# Engineering a minibinder against L-fuculose phosphate aldolase

The target is L-fuculose phosphate aldolase from Methanomassiliicoccales.

Target sequence: MSDPREEIVKYGKMMYDRKLNTGASGNISARTEKGTMFITPSGSCKGLLEADQMVEISIADGKVIGTGRPSMETPFHLAFYRNRPDVMAVVHSHPMFCTVCACGNIKVRPNLTPEGLLVLGKDVPMVSYATPGSEDLAALVQGSMASANAFLLEKHGAITLGKDLAEAYFRMETLEYMAELQYHIESDQHGIVHNKFRSLQPAEVERILKGK

Starting binder sequence: GDDDDGYYAYYDFRNKMSALIYLVNKLRRTGDDDDFEKVEKLLKALRKLLKKVEELHERNVEGIDDSDVRMFRFQIRYFESLLRRLREERARR

In silico complex, binder last:
């Protein structure tokens, strides 16, 4: 079985190399079988992580096990693990077009393509702004999490979830792709796009999801 | 147009929620009676708007998803609970 810390290193590097985060932004966590999670340390460059830098945290009480300064975003990572037993990994970053949508108050539409729909599901909630790292942000995220697996945070960035880090990471790539796609469609100044949203029809959405 | 009603209600709610969060942060710093009143008034406006959002969603108006309605309900409940706690803390002084 893969060490969760080595998986965080791997996908942190992929995220950084693919420009899904910048500088020390973003944070990644993975749940363990022991009622804990490993999370990236505060202020770390995600492309330069080493496995022993991950911080272990008890999910039940939020206390650090051992040493280290965990990401300031730890509260919303804990909220997912406490409220979604299916979630084994959480990825947070500030991809350019996700952030354009988050700052521009643009509701992302995953159903513009079959891939977007299959990977992201039917919707991507936009969570209202709260101070990064605050309990208010964690609470607002909790209010959005029921069946969604990808989220935008107003004026902030994006979160994706997965049954493992691979799934959470690929959802982040797809979310950024879909945000950029939608941006280009909606900004078409020549009027080539006849339908503002050009979404798949509801019957086709149901057919795709059923065949999944 | 009427086709845009869902989007307008969605964004109206989001704008008022952002304003609420700002006022709550101010209330935490000040504890002033005026700030309690402003927060309470805006929460009442959000509840009225939530009923409109729920009505539009039941009619399948574009712009409002199931997850949006659940999120909006939770947010109102969260801040109502927070307001009650802040009042109780004030009253113990």
């Amino acid at each position: 079985m893969s060490d969760p810390r080595e998986e965080i290193v791997k996908y942190g590097k992929m995220m950084y190399d693919r420009k899904l985060n910048t500088g020390a932004s973003g944070n990644i966590s993975a749940r363990t079988e022991k009622g804990t999670m490993f999370i990236t340390p505060s202020g770390s460059c995600k492309g330069l992580l080493e496995a022993d830098q991950m911080v272990e945290i008890s999910i039940a009480d939020g206390k650090v096990i051992g040493t280290g300064r965990p990401s300031m975003e730890t509260p919303f990572h804990l909220a997912f693990y406490r409220n979604r037993p299916d979630v084994m990994a959480v990825v947070h970053s500030h991809p350019m077009f996700c952030t354009v949508c988050a700052c521009g108050n643009i509701k992302v539409r995953p159903n513009l393509t079959p891939e977007g729909l299959l990977v992201l599901g039917k919707d991507v909630p936009m969570v209202s702004y709260a101070t990064p790292g605050s309990e208010d942000l964690a609470a607002l995220v909790q209010g959005s999490m029921a069946s969604a697996n990808a989220f935008l945070l107003e004026k902030h960035g994006a979160i994706t979830l997965g049954k493992d880090l691979a799934e959470a990471y690929f959802r982040m790539e797809t979310l950024e792709y879909m945000a950029e796609l939608q941006y280009h469609i909606e900004s078409d100044q020549h009027g080539i796009v006849h339908n503002k949203f050009r979404s798949l029809q509801p019957a086709e959405v149901e057919r795709i999801l059923k065949g999944k | 147009g009427d086709d845009d009603d869902g989007y307008y209600a969605y964004y109206d709610f989001r704008n008022k929620m952002s304003a609420l969060i700002y006022l709550v942060n101010k209330l935490r710093r000040t504890g002033d009676d005026d700030d309690f009143e402003k927060v309470e008034k805006l929460l009442k406006a959000l509840r009225k708007l939530l009923k409109k959002v729920e009505e539009l969603h039941e009619r399948n108006v574009e712009g409002i998803d199931d997850s949006d309605v659940r999120m909006f309900r939770f947010q109102i409940r969260y801040f109502e609970s927070l307001l009650r706690r802040l009042r109780e803390e004030r009253a113990r002084r």

All structures and outcomes below are computational predictions, assessed at the binding interface rather than measured.

Mutant 1. The binder carrying S18Y is predicted to outperform the starting design in binding the target. In helix 1, the serine's hydrogen bond to target E154 gives way to a ring that rests against target Y129 and K155, plausibly burying more surface. Binder R14 also loses its salt bridge to target E154 and gains hydrogen bonds to target S128 and the M126 backbone. This mutant becomes the working design.

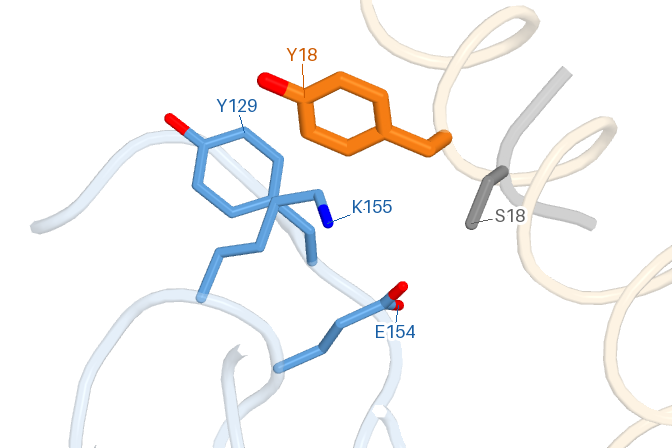
S18Y, with the old side chain in gray, the new one in orange, and target Y129, E154 and K155 in blue. In every panel, a dashed line is a polar contact in that particular model; the description keeps to bonds found in a majority of the models.

Mutant 2. The model suggests that R70N hinders recognition of the target. Neither side chain at this helix 3 position holds a steady target contact, so the cause may be indirect. Among other shifts, binder G63 loses its backbone hydrogen bond to target K107, and binder M71 leaves target P125. R70 stays.

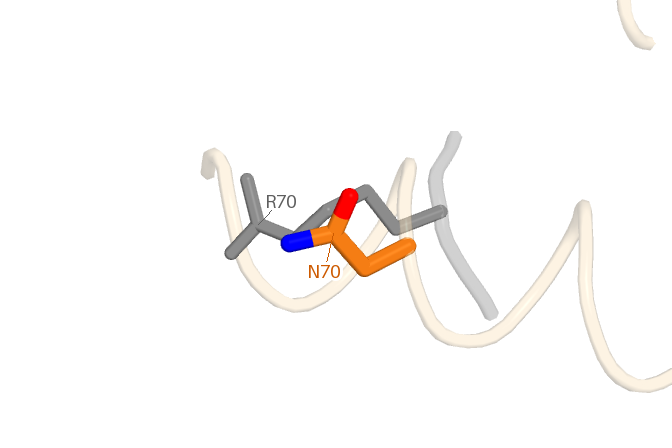
R70N, with no target residue near enough to draw.

Mutant 3. Next to the working design, the F74A mutant is expected to bind far worse. The phenylalanine in helix 3 lies against A139, L140 and G143 of a target helix, whose small alanine and glycine leave room for a ring. A methyl group probably cannot cover this patch, and the mutant cannot be placed reliably on the target. F74 stays.

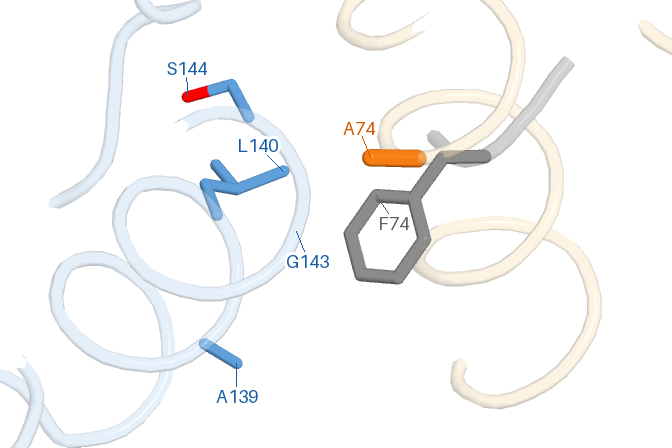
F74A beside target A139, L140, G143 and S144.

Mutant 4. On this prediction, Y10Q, R14N, F74L and Y78N together would make binding much weaker. In the working design, helix 1 sets Y10 against target K107 and R14 against target N105, M126 and S128, while F74 and Y78 cover the target helix from D136 to G143. No dependable binding position emerges without these three rings and the arginine, though no single mutation can be blamed. All four are discarded.

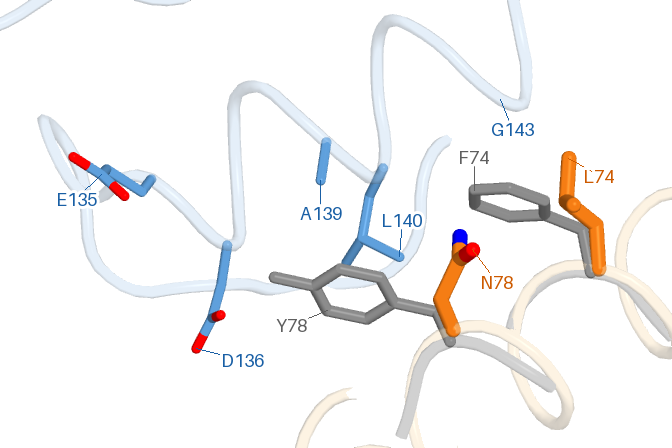
Y78N and F74L, overlaid on the earlier pose, near target D136, A139, L140 and G143.

Mutant 5. If D65E is introduced, the predicted result is impaired binding. The aspartate, in a binder loop, forms a salt bridge with target K107. Glutamate keeps the charge but loses the bridge, lying instead against the acidic target D123. Side-chain length appears to matter here, and D65 is retained.

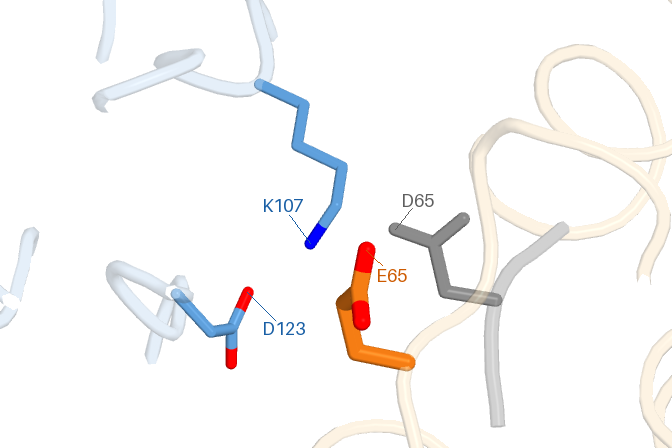
D65E with target K107 and D123.

Mutant 6. The binder carrying N25D underperforms the working design in predicted binding. The asparagine in helix 1 only grazes target T131 and D136. Aspartate puts a negative charge near that of D136, making repulsion a likely cause, and binder I21 also loses its packing against target Y129. The mutation is dropped.

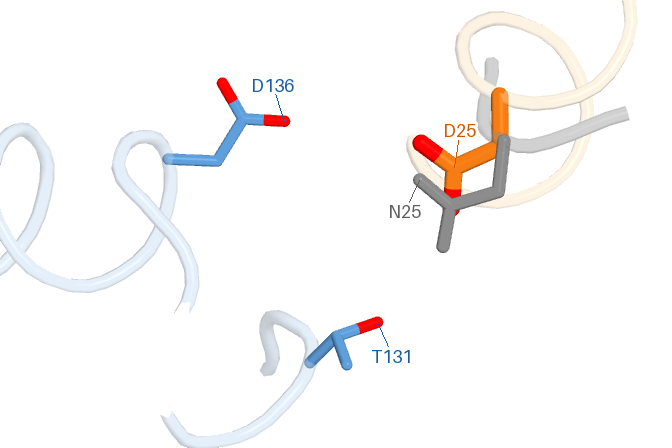
N25D with target T131 and D136.

Mutant 7. The model suggests that Q75L severely hinders recognition of the target. The glutamine in helix 3 hydrogen-bonds to target S128, which a leucine side chain cannot do, and the mutant's placement becomes uncertain. With the present set of neighbors, that polar link may be hard to spare. The working design is unchanged.

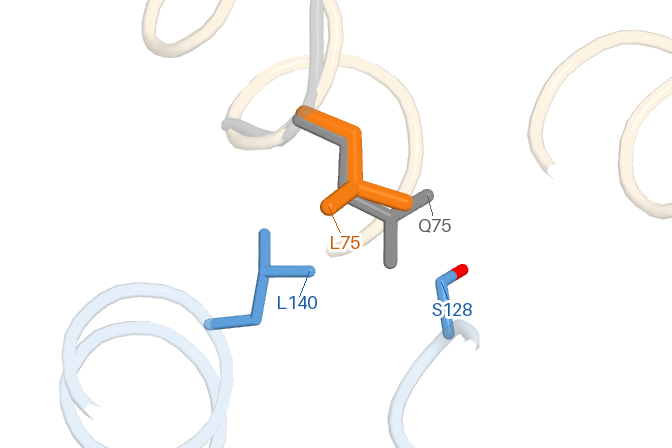
Q75L, overlaid on the earlier pose, with target S128 and L140.

Mutant 8. Next to the working design, the M17N mutant is predicted to bind better. Methionine in helix 1 merely brushes target S128, and asparagine adds only light contact with target Y129 and E154. The benefit may come from elsewhere: binder R14 regains its salt bridge to target E154, binder Y10 hydrogen-bonds to the backbone of target N105, and binder S67 meets target P125. M17N is carried forward.

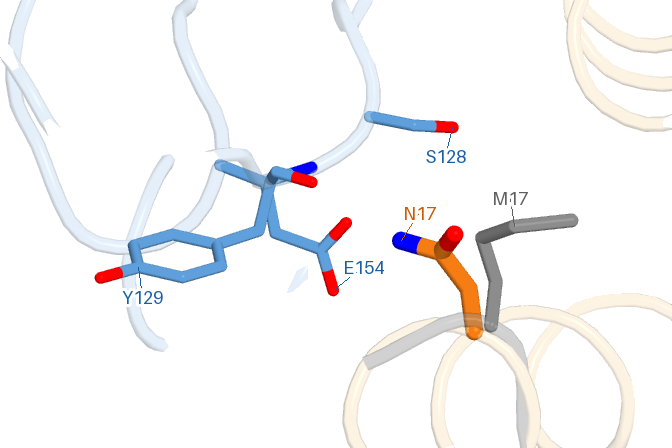
M17N with target S128, Y129 and E154.

Mutant 9. On this prediction, N17M, V61A, R70Y and F74Y would make binding much weaker. N17M reverses the preceding gain, while loop position 61 has no lasting target contact in either form. Y70 reaches target G143 but gives up the salt bridge that R70 now makes with target D123. Y74 keeps target G143 but loses A139 and L140, perhaps because its hydroxyl suits that nonpolar patch poorly. These effects cannot be separated, and the set is rejected.

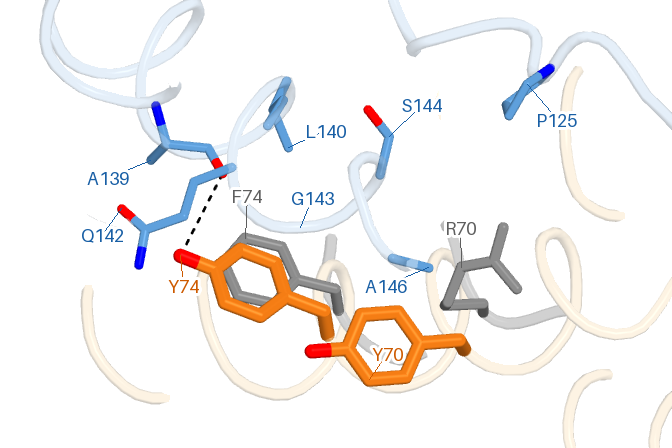
F74Y and R70Y with target P125, A139, L140, G143 and A146.

Mutant 10. If R70N is introduced into the current working design, the forecast for binding is essentially no change. Asparagine gives up both the salt bridge to target D123 and the packing against target A146, so these seem dispensable. The contacts at this position do not explain why the same mutation costs more in mutant 2. R70 is kept.

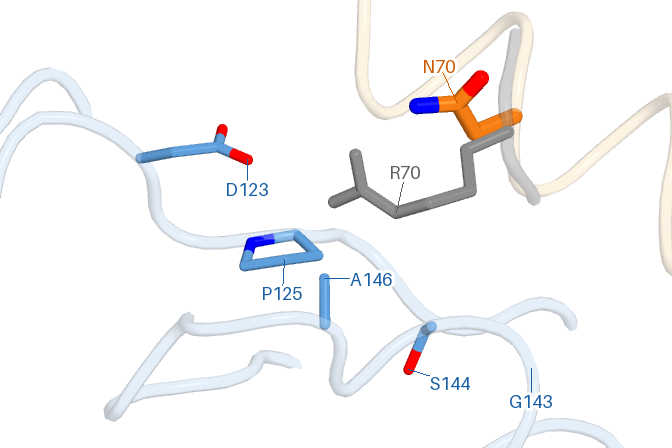
R70N with target D123, P125 and A146.

Mutant 11. The binder carrying N15D, I21P, M71Q and Q75L is predicted to outperform the working design. Position 15 makes no steady target contact before or after, and P21, although proline often strains a helix, preserves the packing against target Y129 and A130. Q71 stays against target S128 but lets go of V127 and L140. L75 keeps target L140 and loses the hydrogen bond to S128, which now bonds to binder N17. That handover may explain why leucine is tolerated here but not in mutant 7. All four mutations are carried forward, with no way to credit one alone.

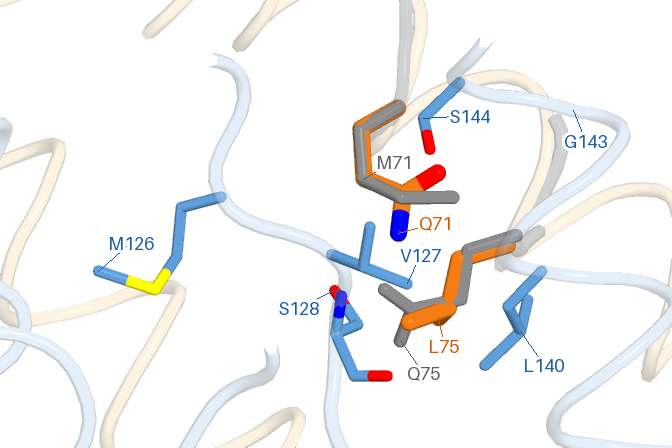
M71Q and Q75L with target V127, S128 and L140.

Mutant 12. The model suggests that Y10N, R14E, R70V and L75V greatly hinder recognition of the target. R14E puts a negative charge where arginine pairs with target E154, a plausible source of repulsion. The other mutations shorten side chains that reach target N105, K107, D123 and L140. The mutant yields no trustworthy complex in which to check these ideas and is set aside.

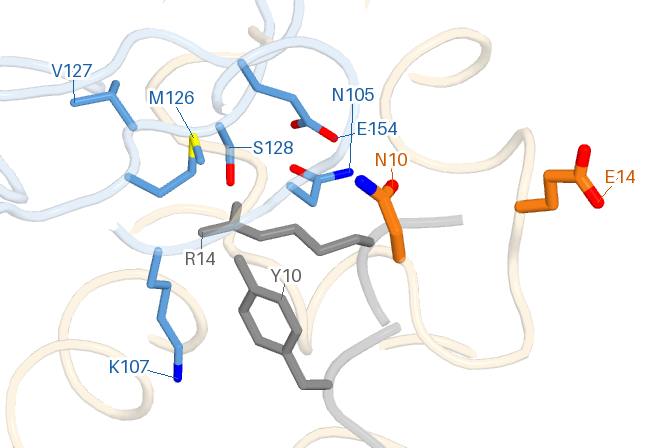
R14E and Y10N, overlaid on the earlier pose, with target N105, K107, M126, S128 and E154.

Mutant 13. Next to the working design, the V24G mutant is expected to bind far worse. Neither residue makes steady contact with the target, yet the binder docks differently. Contacts at this position offer no explanation, but flexible glycine may destabilize helix 1 or its packing within the binder. V24 stays.

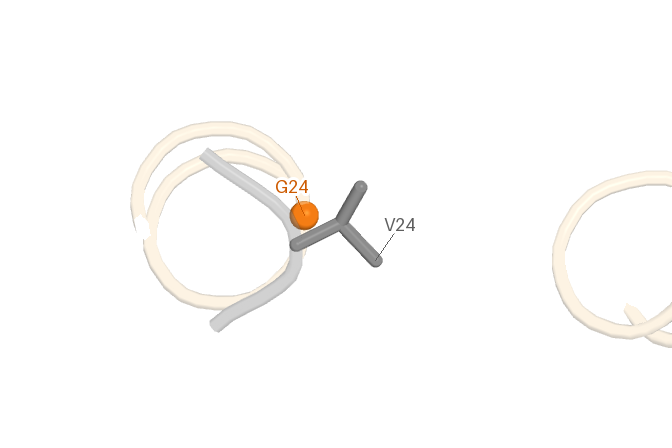
V24G, with the old binder overlaid on the new pose and no target residue near enough to draw.

Mutant 14. On this prediction, R14V, N17S, R70Y and Y78E would make binding much weaker. Binder R14 and N17 both engage target S128 and E154, which shorter side chains may fail to reach, and R70Y removes the charge that pairs with target D123. Y78E places an acid where tyrosine hydrogen-bonds to the acidic target D136. Any of these could contribute, and the binding geometry is unresolved. None is kept.

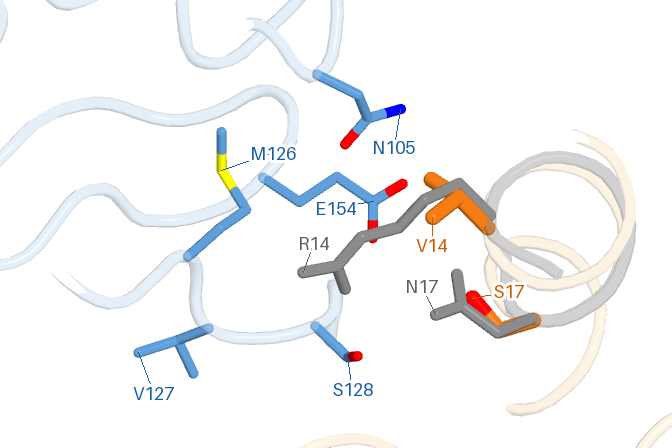
R14V and N17S, overlaid on the earlier pose, with target N105, M126, S128 and E154.

Mutant 15. If Y10T, Y18K, I64Q and F74L are introduced, the predicted result is severely impaired binding. Three rings that rest on the target disappear, and K18 could be repelled by target K155. Binder I64, in the loop, only skims target K107. Lost aromatic packing is a reasonable explanation, though the model cannot position the mutant with confidence. The working design stands.

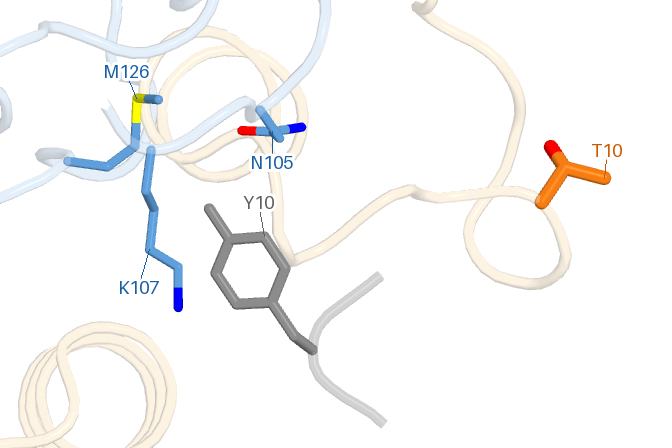
Y10T, overlaid on the earlier pose, with target N105, K107 and M126.

Mutant 16. The binder carrying Y11N, P21Y, R28K and D65Q falls far below the working design in predicted binding. Y21 adds hydrogen bonds to target T131 and D136, and K28 preserves the salt bridge to D136. However, N11 loses the tyrosine's hold on target N105, Q65 cannot form the salt bridge to target K107, and binder Y10 and N17 lose their hydrogen bonds to the target. The losses apparently outweigh the gains, and the set is rejected.

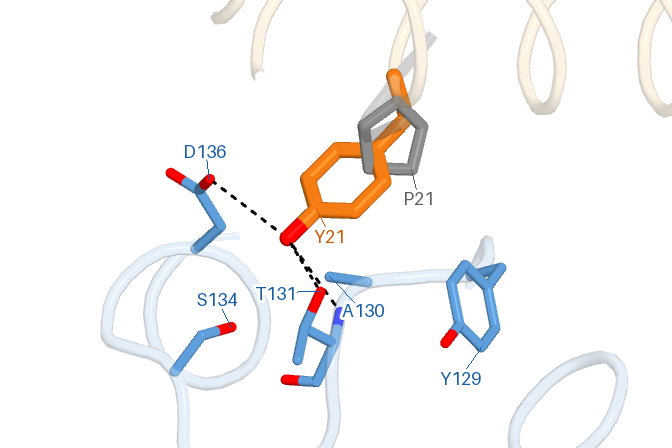
P21Y with target Y129, A130, T131 and D136.

Mutant 17. The model suggests that Y10N, Y11M, R28H and Y78K strongly hinder recognition of the target. Binder Y10 and Y11 both hydrogen-bond to the backbone of target N105, while binder R28 and Y78 hold target D136. Lysine could in principle pair with D136, but no reliable arrangement emerges, possibly because both anchor points are disturbed at once. These mutations are discarded.

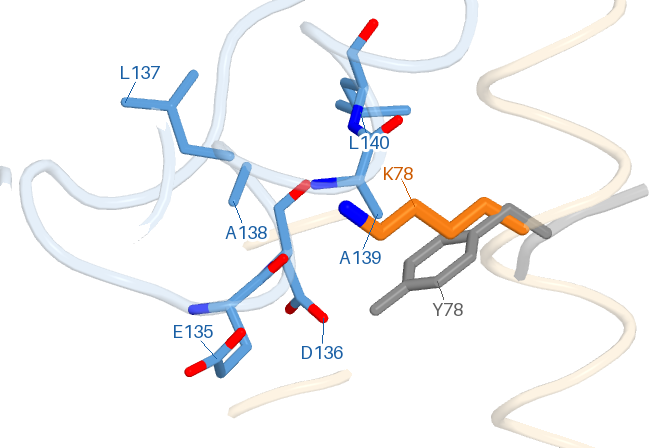
Y78K, overlaid on the earlier pose, with target E135, D136, A139 and L140.

The best design overall is mutant 11, which carries N15D, M17N, S18Y, I21P, M71Q and Q75L. It is predicted to bind far better than the starting design, with a confidently modelled interface.

Final binder sequence: GDDDDGYYAYYDFRDKNYALPYLVNKLRRTGDDDDFEKVEKLLKALRKLLKKVEELHERNVEGIDDSDVRQFRFLIRYFESLLRRLREERARR

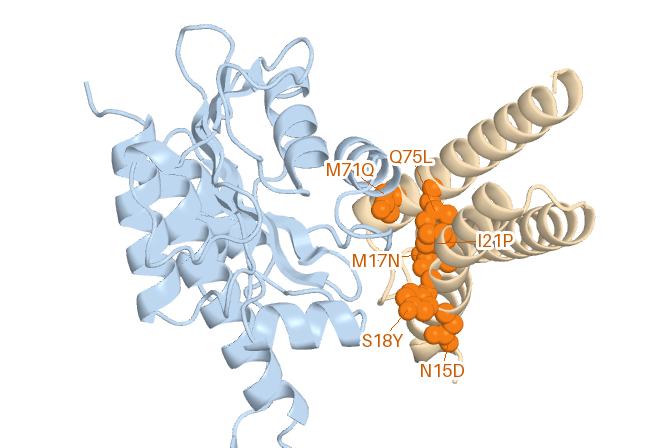
The final complex, with the target in pale blue, the binder in pale orange, and side chains that differ from the start as orange spheres.

The predictions favor a binder that combines aromatic packing with well-placed polar groups. Single mutations support phenylalanine at 74 against target A139, L140 and G143, tyrosine at 18 against target Y129 and K155, asparagine at 17 near target S128 and E154, and a short acidic side chain at 65 for target K107. Contacts and combined mutations suggest, less directly, tyrosines at 10 and 11 for target N105, arginine at 14 for target M126, S128 and E154, and a positive charge at 28 with tyrosine at 78 for target D136.

The predictions disfavor an acid at binder position 25, glycine at 24, a longer acid at 65, and removal of the ring at 74. Leucine at 75 is favored only in combination, in a design where binder N17 takes over the hydrogen bond to target S128.